The target was the tRNA1(Val) (adenine(37)-N6)-methyltransferase from Oscillospiraceae.

Target sequence: MKAERLEPLSRDYSVIVSQSHRFNTDTILLAAFSTPRAGELCADLGTGCGAIPLIWCARAKPRKIYALEIQEEACAMARRSVEYNRLSETVKVVHGDICEIKKYGLPAGEFGTVACNPPYKIDGTGIHNPSEALRVARHETACRFEDIAKAAAHLLRFGGRFFCCMRPERLCGAMLDLRNAGLEPKRLRFVQQRPNRPPFLFLLQANRGGKAGMTVDPVLFIEGSNGFSEEMQQIYGEYTLNKGASGK

Starting nanobody, numbered sequentially along the chain: QVQLVESGGGLVQPGGSLRLSCAASGFTIRTSFMGWFRQDPGKEREFVAALSAMKSNAAYADSVKGRFTISRDNAKNTLYLQMNNPKPEDTAVYYCARGRYFTNENWLEQASYWGQGTQVTVSS

The predicted pose of the binder on its target:
């Protein structure tokens, strides 16, 4: 049995997770970095258990979120989470392949915010874990990042924003793929454990039809003196405050 | 000055239960990624369970899910592993670990501080 559990995500929302379909640190960091503007049409490409849409609803007032996911089991879980939180009029889970984005009747050219946390990938780094390799092979959906960039560009309005996170060794290739799709990199933030360690993740924003010129944000540090840095506690605390969980 | 001290190991019968404890000092467990690992003699340590910082989001090895539960008590700065319905193959030295960040990959490589371990023996 795939044990499911209701995990508090914010003061108001919880998400159903399982061993196979859960959120991680990258999920929370990307959701915070990609917070939509009020009234925007939004898409989460590869939504998994549906955590990013729910975090967006907790942080902002999007008009509508389309949450695309290729795995039927994950879609079913995400839909139940959406229903549990009474967000069915705002969040629509779409069972589909990012590479075939045009097939699902989404309002192309109208999106203000699109995000994707690409799966642990074959095209950027080797697979270090047999379970990870089996997971990727079973899904047959490891879209290359260039395909993700094209899908995002198809959805976004002019001036709309695409957000992603990846490992730093992918940065140059990711920027090339984005620019080839008409998405201009505009904002970059590195994430690292502490000052004297190299970054292990970047968060990147690119705009459809944007002009050249990118801002590099101050680094996000995971560690402070005794655990999470103050900023990490703020990012996590906004979405984890649950009175039943605070003492455990 | 980070220290992790496991306790609560021992002999347990199949189908019984046992709770392991890991007292942490030198850092705050609430805001840290934590995990349990185990090791058979002559083998590499293997992942058992991990718990996200500040959340109750947890991951389990397939071999223990539905039977083991990871949790923490922030007031006592202590991590727990509740072992229900243990099997002979769960016999191992169990280690508490502090991780660098919560991820879906390479759990062993994410662990940075280790306790000394506590032996669990499940009788056959």

All structures and binding effects described here were computed, and none was measured.

The first candidate, G26D/T28I, altered CDR1. Gly26 grazed the target's Asn226, while Thr28 rested against that residue and shared a backbone hydrogen bond with it. The candidate came out far behind the starting design in the prediction. It could not be placed reliably on the target, but losing the flexibility of glycine or the hydroxyl of threonine may have disturbed the loop.

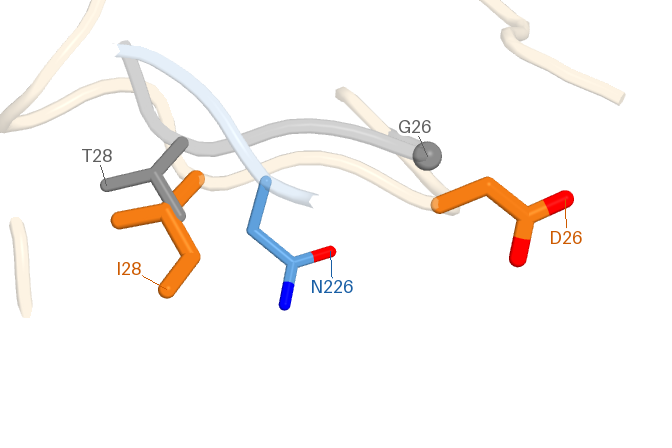
G26D and T28I near the target's Asn226, with old side chains in gray, new ones in orange and target residues in blue. The close-ups each come from a single predicted structure, whose polar contacts are dashed; a bond that most other predictions lack is treated as absent in the text.

G26Y/F33M/N57D/N106K touched all three CDRs. Besides Gly26, it replaced Phe33, which lay against the target's Phe228, and Asn57, which hydrogen-bonded to the target's Glu7 and Phe23 backbone. Asn106 had no lasting contact. The predicted effect was strongly negative, and no dependable binding geometry emerged. An aspartate beside the target's Glu7 could have been repelled, although the other substitutions may have mattered as much.

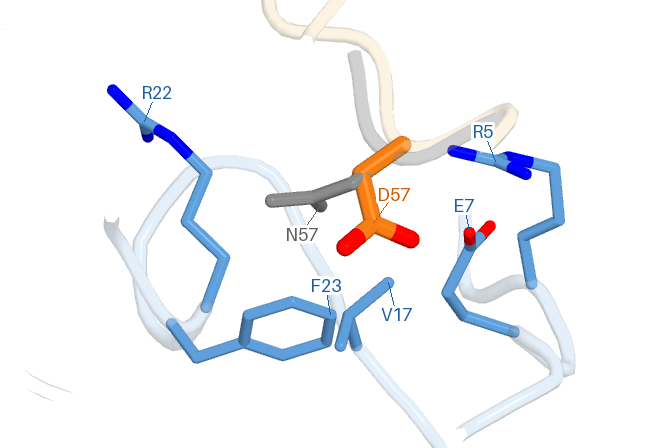
N57D, overlaid on the earlier design's pose, with the target's Arg5, Glu7, Arg22 and Phe23.

Next came K55F/Y101R/N106D/S112Y. In CDR2, Lys55 lay against the target's Phe23, Tyr236 and Thr240. In CDR3, Tyr101 touched the target's Phe200 and hydrogen-bonded to its Arg167, while Asn106 and Ser112 made no consistent contact. This candidate was expected to be a much stronger binder and became the running best.

Phe55 kept the lysine's neighbors and also reached the target's Glu7, Leu9, Ile28 and Tyr239, a largely hydrophobic patch that probably suited a ring better than a charge. Arg101 formed a salt bridge with the target's Asp26, and Asp106 did so with its Lys121 and Arg167. Tyr112 lay against the target's Gln193 and hydrogen-bonded to its Glu223. Every substitution added contacts, so none could be credited alone.

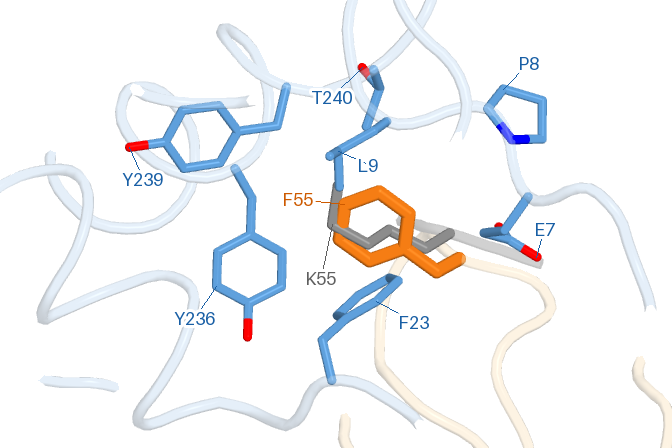
K55F among the target's Leu9, Phe23, Tyr236, Tyr239 and Thr240.

D106Y/W107Y changed adjacent CDR3 residues. Asp106 held its salt bridges and a hydrogen bond to the target's Tyr120, whereas Trp107 only brushed the target's Arg22. The pair was computed to be highly unfavorable, leaving the binding mode uncertain. The lost charge may have contributed, or the tryptophan may have been supporting the loop itself.

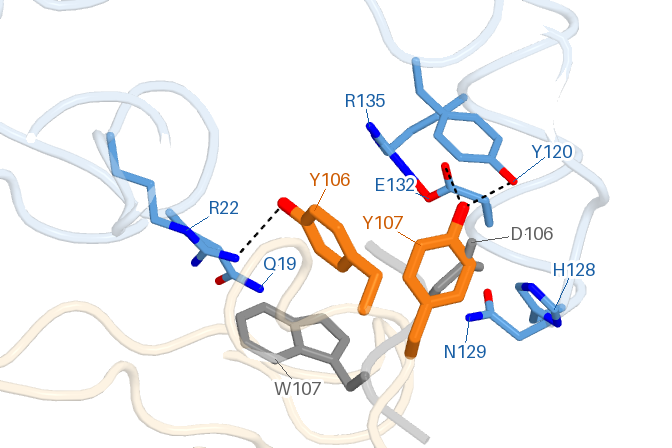
D106Y and W107Y near the target's Gln19, Arg22 and Tyr120.

In S56G/R98K/N104G/Y112N, Ser56 had been hydrogen-bonded through its backbone to the target's Glu7, and Asn104 had skimmed the target's Arg22 and Asn24. Arg98 and Tyr112 both engaged the target's Glu223, by a salt bridge and a hydrogen bond respectively. The candidate fell far behind the running best in the prediction and had no well-defined pose. Shortening both partners of Glu223 at once was one plausible cause.

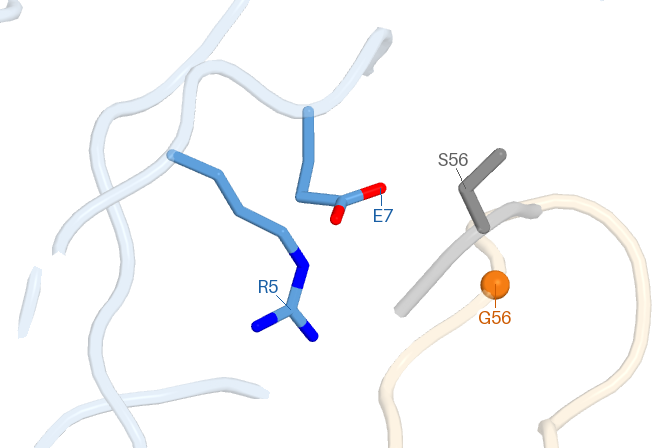
S56G beside the target's Arg5 and Glu7.

F33I/M54L exchanged hydrophobic residues for other hydrophobic ones. Phe33 and Met54 both pressed against the target's Phe228 and Tyr236, with Phe33 also meeting its Thr25 and Met54 its Thr240. A much weaker binder was expected, with no trustworthy placement. Shape probably mattered here, since branched side chains do not readily fill the space of a flat ring or a flexible methionine.

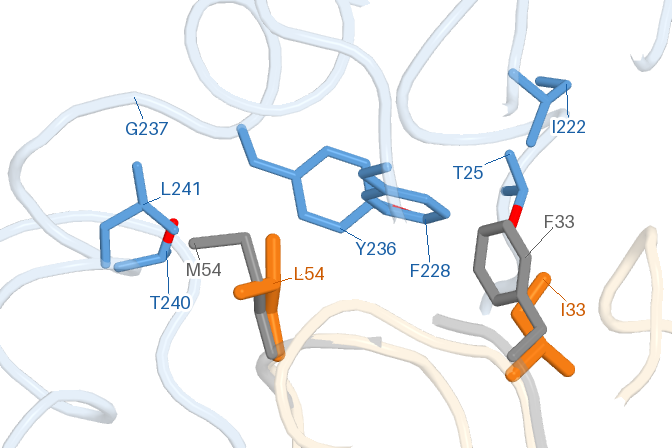
F33I and M54L by the target's Thr25, Phe228, Tyr236 and Thr240.

F33I/R98S/F102W/N104K combined the same substitution at Phe33 with changes in CDR3. Arg98 paired with the target's Glu223, and Asn104 made only glancing contact. Phe102 sat against the target's Arg22 and Asn24 and hydrogen-bonded through its backbone to Thr25. The predicted effect was large and negative, and the complex was poorly defined. Losing the ring at 33, losing the salt bridge or crowding position 102 could each have been responsible.

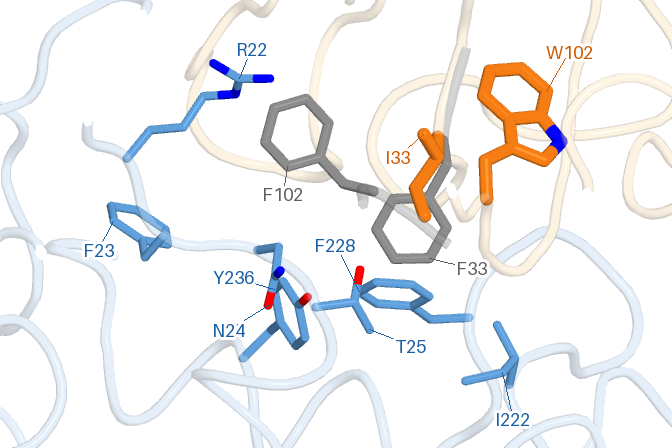
F33I and F102W, overlaid on the earlier design's pose, with the target's Arg22, Asn24, Thr25, Phe228 and Tyr236.

F55G/R101G/D106N/Y112D revisited the positions changed earlier. Phe55 occupied the hydrophobic patch, Arg101 and Asp106 made their salt bridges, and Tyr112 bonded to the target's Glu223. This combination was computed to be very unfavorable and yielded no reliable pose. It removed large contact surfaces and charge pairs together, and it may also have put an acid near Glu223.

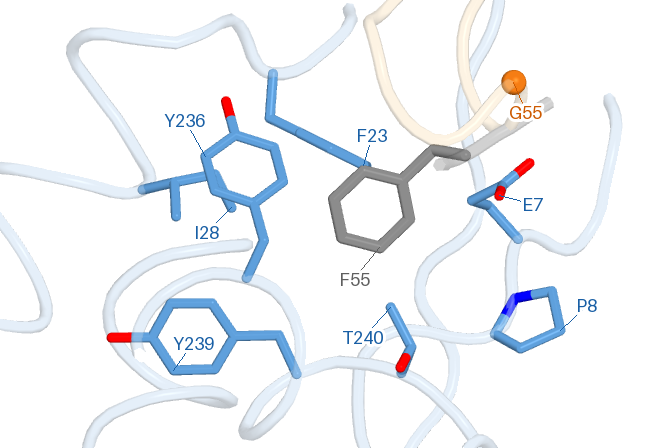
F55G, overlaid on the earlier design's pose, with the target's Phe23, Ile28, Tyr236 and Tyr239.

G99L/R101Y replaced Gly99, which had no steady partner, and Arg101, which touched the target's Thr25 and Phe200 and paired with its Asp26. The candidate came out ahead in the prediction and became the running best.

The restored Tyr101 lay against the same target residues and hydrogen-bonded to Asp26, so the salt bridge appeared dispensable. Elsewhere, the binder's Glu105 gained a hydrogen bond to the target's Tyr120 and no longer sat close to its like-charged Glu132, although the binder's Glu109 lost a salt bridge to the target's Arg167. Leu99 made no regular contact with the target, so any benefit from it was presumably indirect, perhaps through stiffening CDR3.

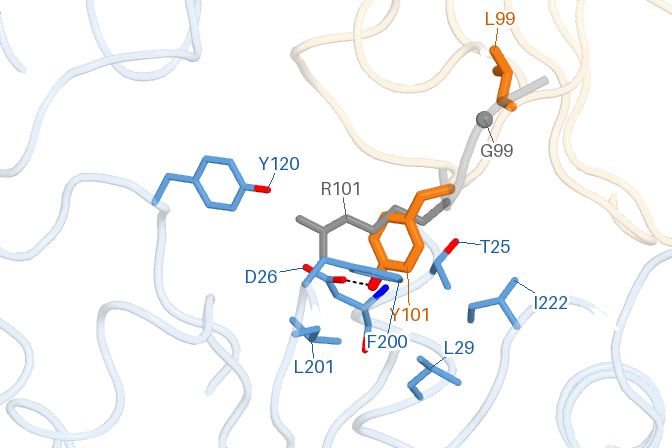
G99L and R101Y near the target's Thr25, Asp26 and Phe200.

F33Y/N57R added a hydroxyl to Phe33, which lay against the target's Thr25, Phe228 and Tyr236. It also replaced Asn57, which touched the target's Phe23 and hydrogen-bonded to its backbone. The candidate was expected to bind far more weakly and could not be positioned with confidence. The hydroxyl may have been ill suited to nonpolar surroundings, or arginine too long to reproduce the asparagine's bond.

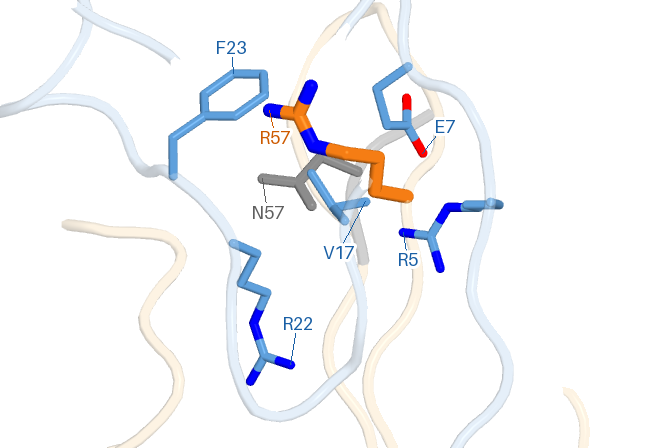
N57R with the target's Arg5, Glu7, Arg22 and Phe23.

F27R/T31R/Y101D/N104D introduced charges into CDR1 and CDR3. Phe27 grazed the target's Asn226, and Thr31 met its Phe228 and Gln233, sharing a backbone hydrogen bond with the former. Tyr101 bonded to the target's Asp26, and Asn104 to its Arg22. The predicted effect was sharply negative, with no credible pose. Among several possible causes, Asp101 would have brought a negative charge toward Asp26 while giving up the ring beside the target's Phe200.

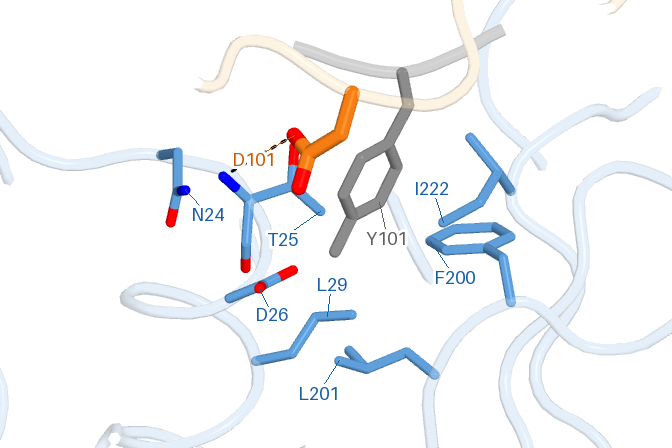
Y101D near the target's Thr25, Asp26 and Phe200.

F33W/Y101L enlarged Phe33, next to the target's Phe228 and Tyr236, and shortened Tyr101, next to its Thr25, Asp26 and Phe200. The candidate came out far behind in the prediction. Trp33 kept the old contacts and reached the target's Ile222 and Met232 as well. Leu101 retained Thr25 and Phe200 but lost Asp26, and the binder's Glu105 let go of the target's Tyr120. Those losses may have outweighed the added hydrophobic contact.

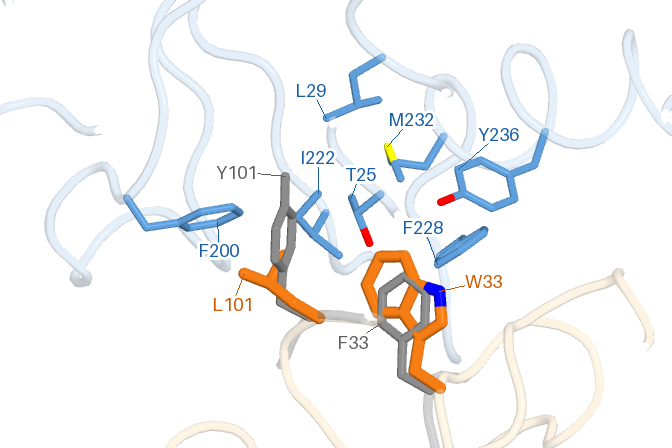
F33W and Y101L with the target's Thr25, Phe200, Ile222, Phe228, Met232 and Tyr236.

F33S/Y101W changed the same residues in the opposite directions, shrinking Phe33 beside the target's Phe228 and enlarging Tyr101 beside its Phe200. It was computed to be unfavorable, though less severely. Ser33 had no persistent contact. Trp101 extended to the target's Leu201 but made no hydrogen bond to Asp26, and the bonds from the binder's Glu105 and Tyr112 also disappeared. New contacts from the binder's Tyr60, Arg100 and Asn104 may have partly compensated, but the contacts did not clearly explain why serine fared better than the larger replacements at 33.

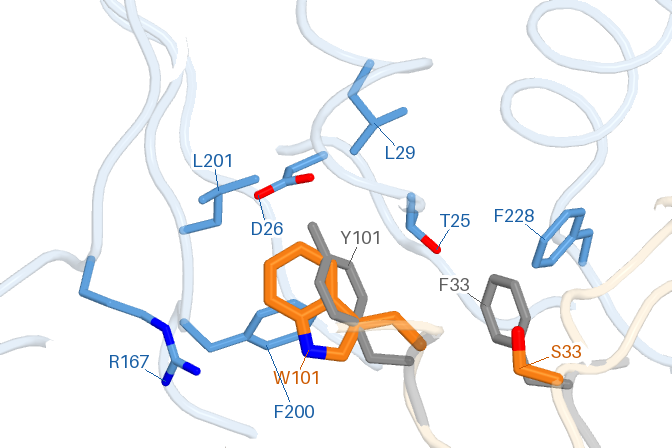
F33S and Y101W with the target's Asp26, Phe200, Leu201 and Phe228.

T103M/N104G altered the middle of CDR3, where Thr103 lightly touched the target's Asn24 and Tyr120, and Asn104 hydrogen-bonded to its Arg22. The predicted effect was positive, and this candidate became the running best. Met103 settled against the target's Asp26, while Gly104 gave up the hydrogen bond and merely skimmed Asn24. The binder's Phe33 traded the target's Thr25 for Ile222. Glycine may have let the loop accommodate the longer methionine. N104G had also appeared in a candidate that fell far behind, so its own contribution remained unclear.

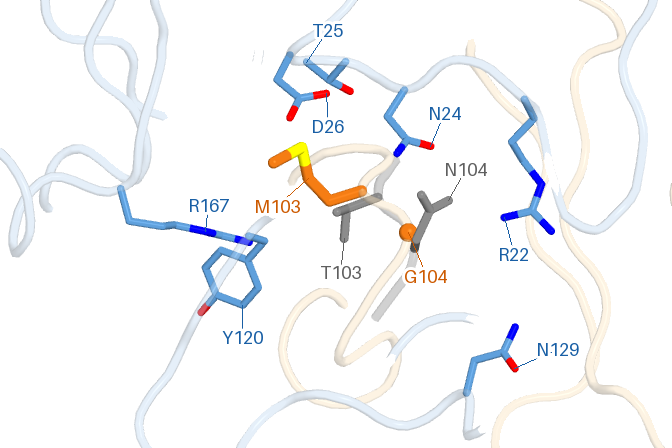
T103M and N104G near the target's Arg22, Asn24, Asp26 and Tyr120.

S56N/N57K/E105G/D106S changed neighboring pairs in CDR2 and CDR3. The backbones of Ser56 and Asn57 bonded to the target's Arg5 and Glu7 respectively, and Asn57 also bonded to the target's Phe23 backbone. Glu105 rested on the target's Tyr120, while Asp106 by then had no stable contact. The candidate was expected to be a far weaker binder, and its placement was unresolved. Disruption of the CDR2 hydrogen bonds or loss of the Tyr120 contact could have accounted for this.

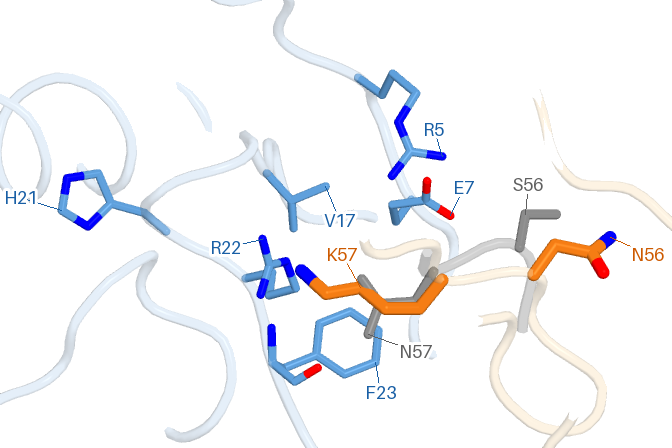
S56N and N57K, overlaid on the earlier design's pose, with the target's Arg5, Glu7, Arg22 and Phe23.

The best design overall therefore carried K55F/G99L/T103M/N104G/N106D/S112Y, with position 101 back at tyrosine. It came out far ahead of the starting nanobody in the prediction, with a confidently modelled interface.

Final sequence: QVQLVESGGGLVQPGGSLRLSCAASGFTIRTSFMGWFRQDPGKEREFVAALSAMFSNAAYADSVKGRFTISRDNAKNTLYLQMNNPKPEDTAVYYCARLRYFMGEDWLEQAYYWGQGTQVTVSS

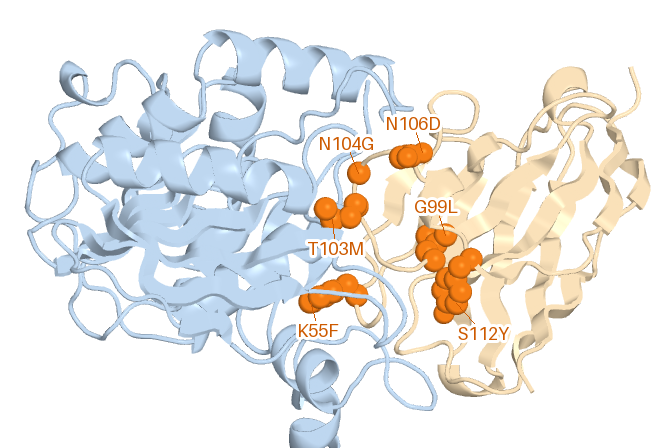
The final complex, with the target in pale blue, the binder in pale orange and side chains that differ from the start as orange spheres.

Because substitutions always came in groups, the preferences at single positions remained inferences. The predictions favored hydrophobic side chains of the right shape against the target's aromatic surface: Phe55 among the target's Leu9, Phe23, Ile28 and Tyr236, and Phe33 and Met54 against its Phe228 and Tyr236. In CDR3 they favored Tyr101 beside the target's Thr25 and Phe200, where arginine was also accommodated, and Met103 followed by Gly104 near the target's Asp26 and Asn24. The favored polar partners were Arg98 and Tyr112 for the target's Glu223 and a compact, neutral Asn57 for its Phe23 backbone, while backbone hydrogen bonds from the binder's Thr28, Thr31, Ser56 and Phe102 persisted.

The predictions disfavored every candidate that replaced Phe33, put a charge at 57, shortened the partners of Glu223, or placed glycine, aspartate, leucine or tryptophan at 101. Keeping these anchors intact, while varying loosely engaged CDR3 positions and matching nonpolar patches with nonpolar side chains, was the pattern they favored most.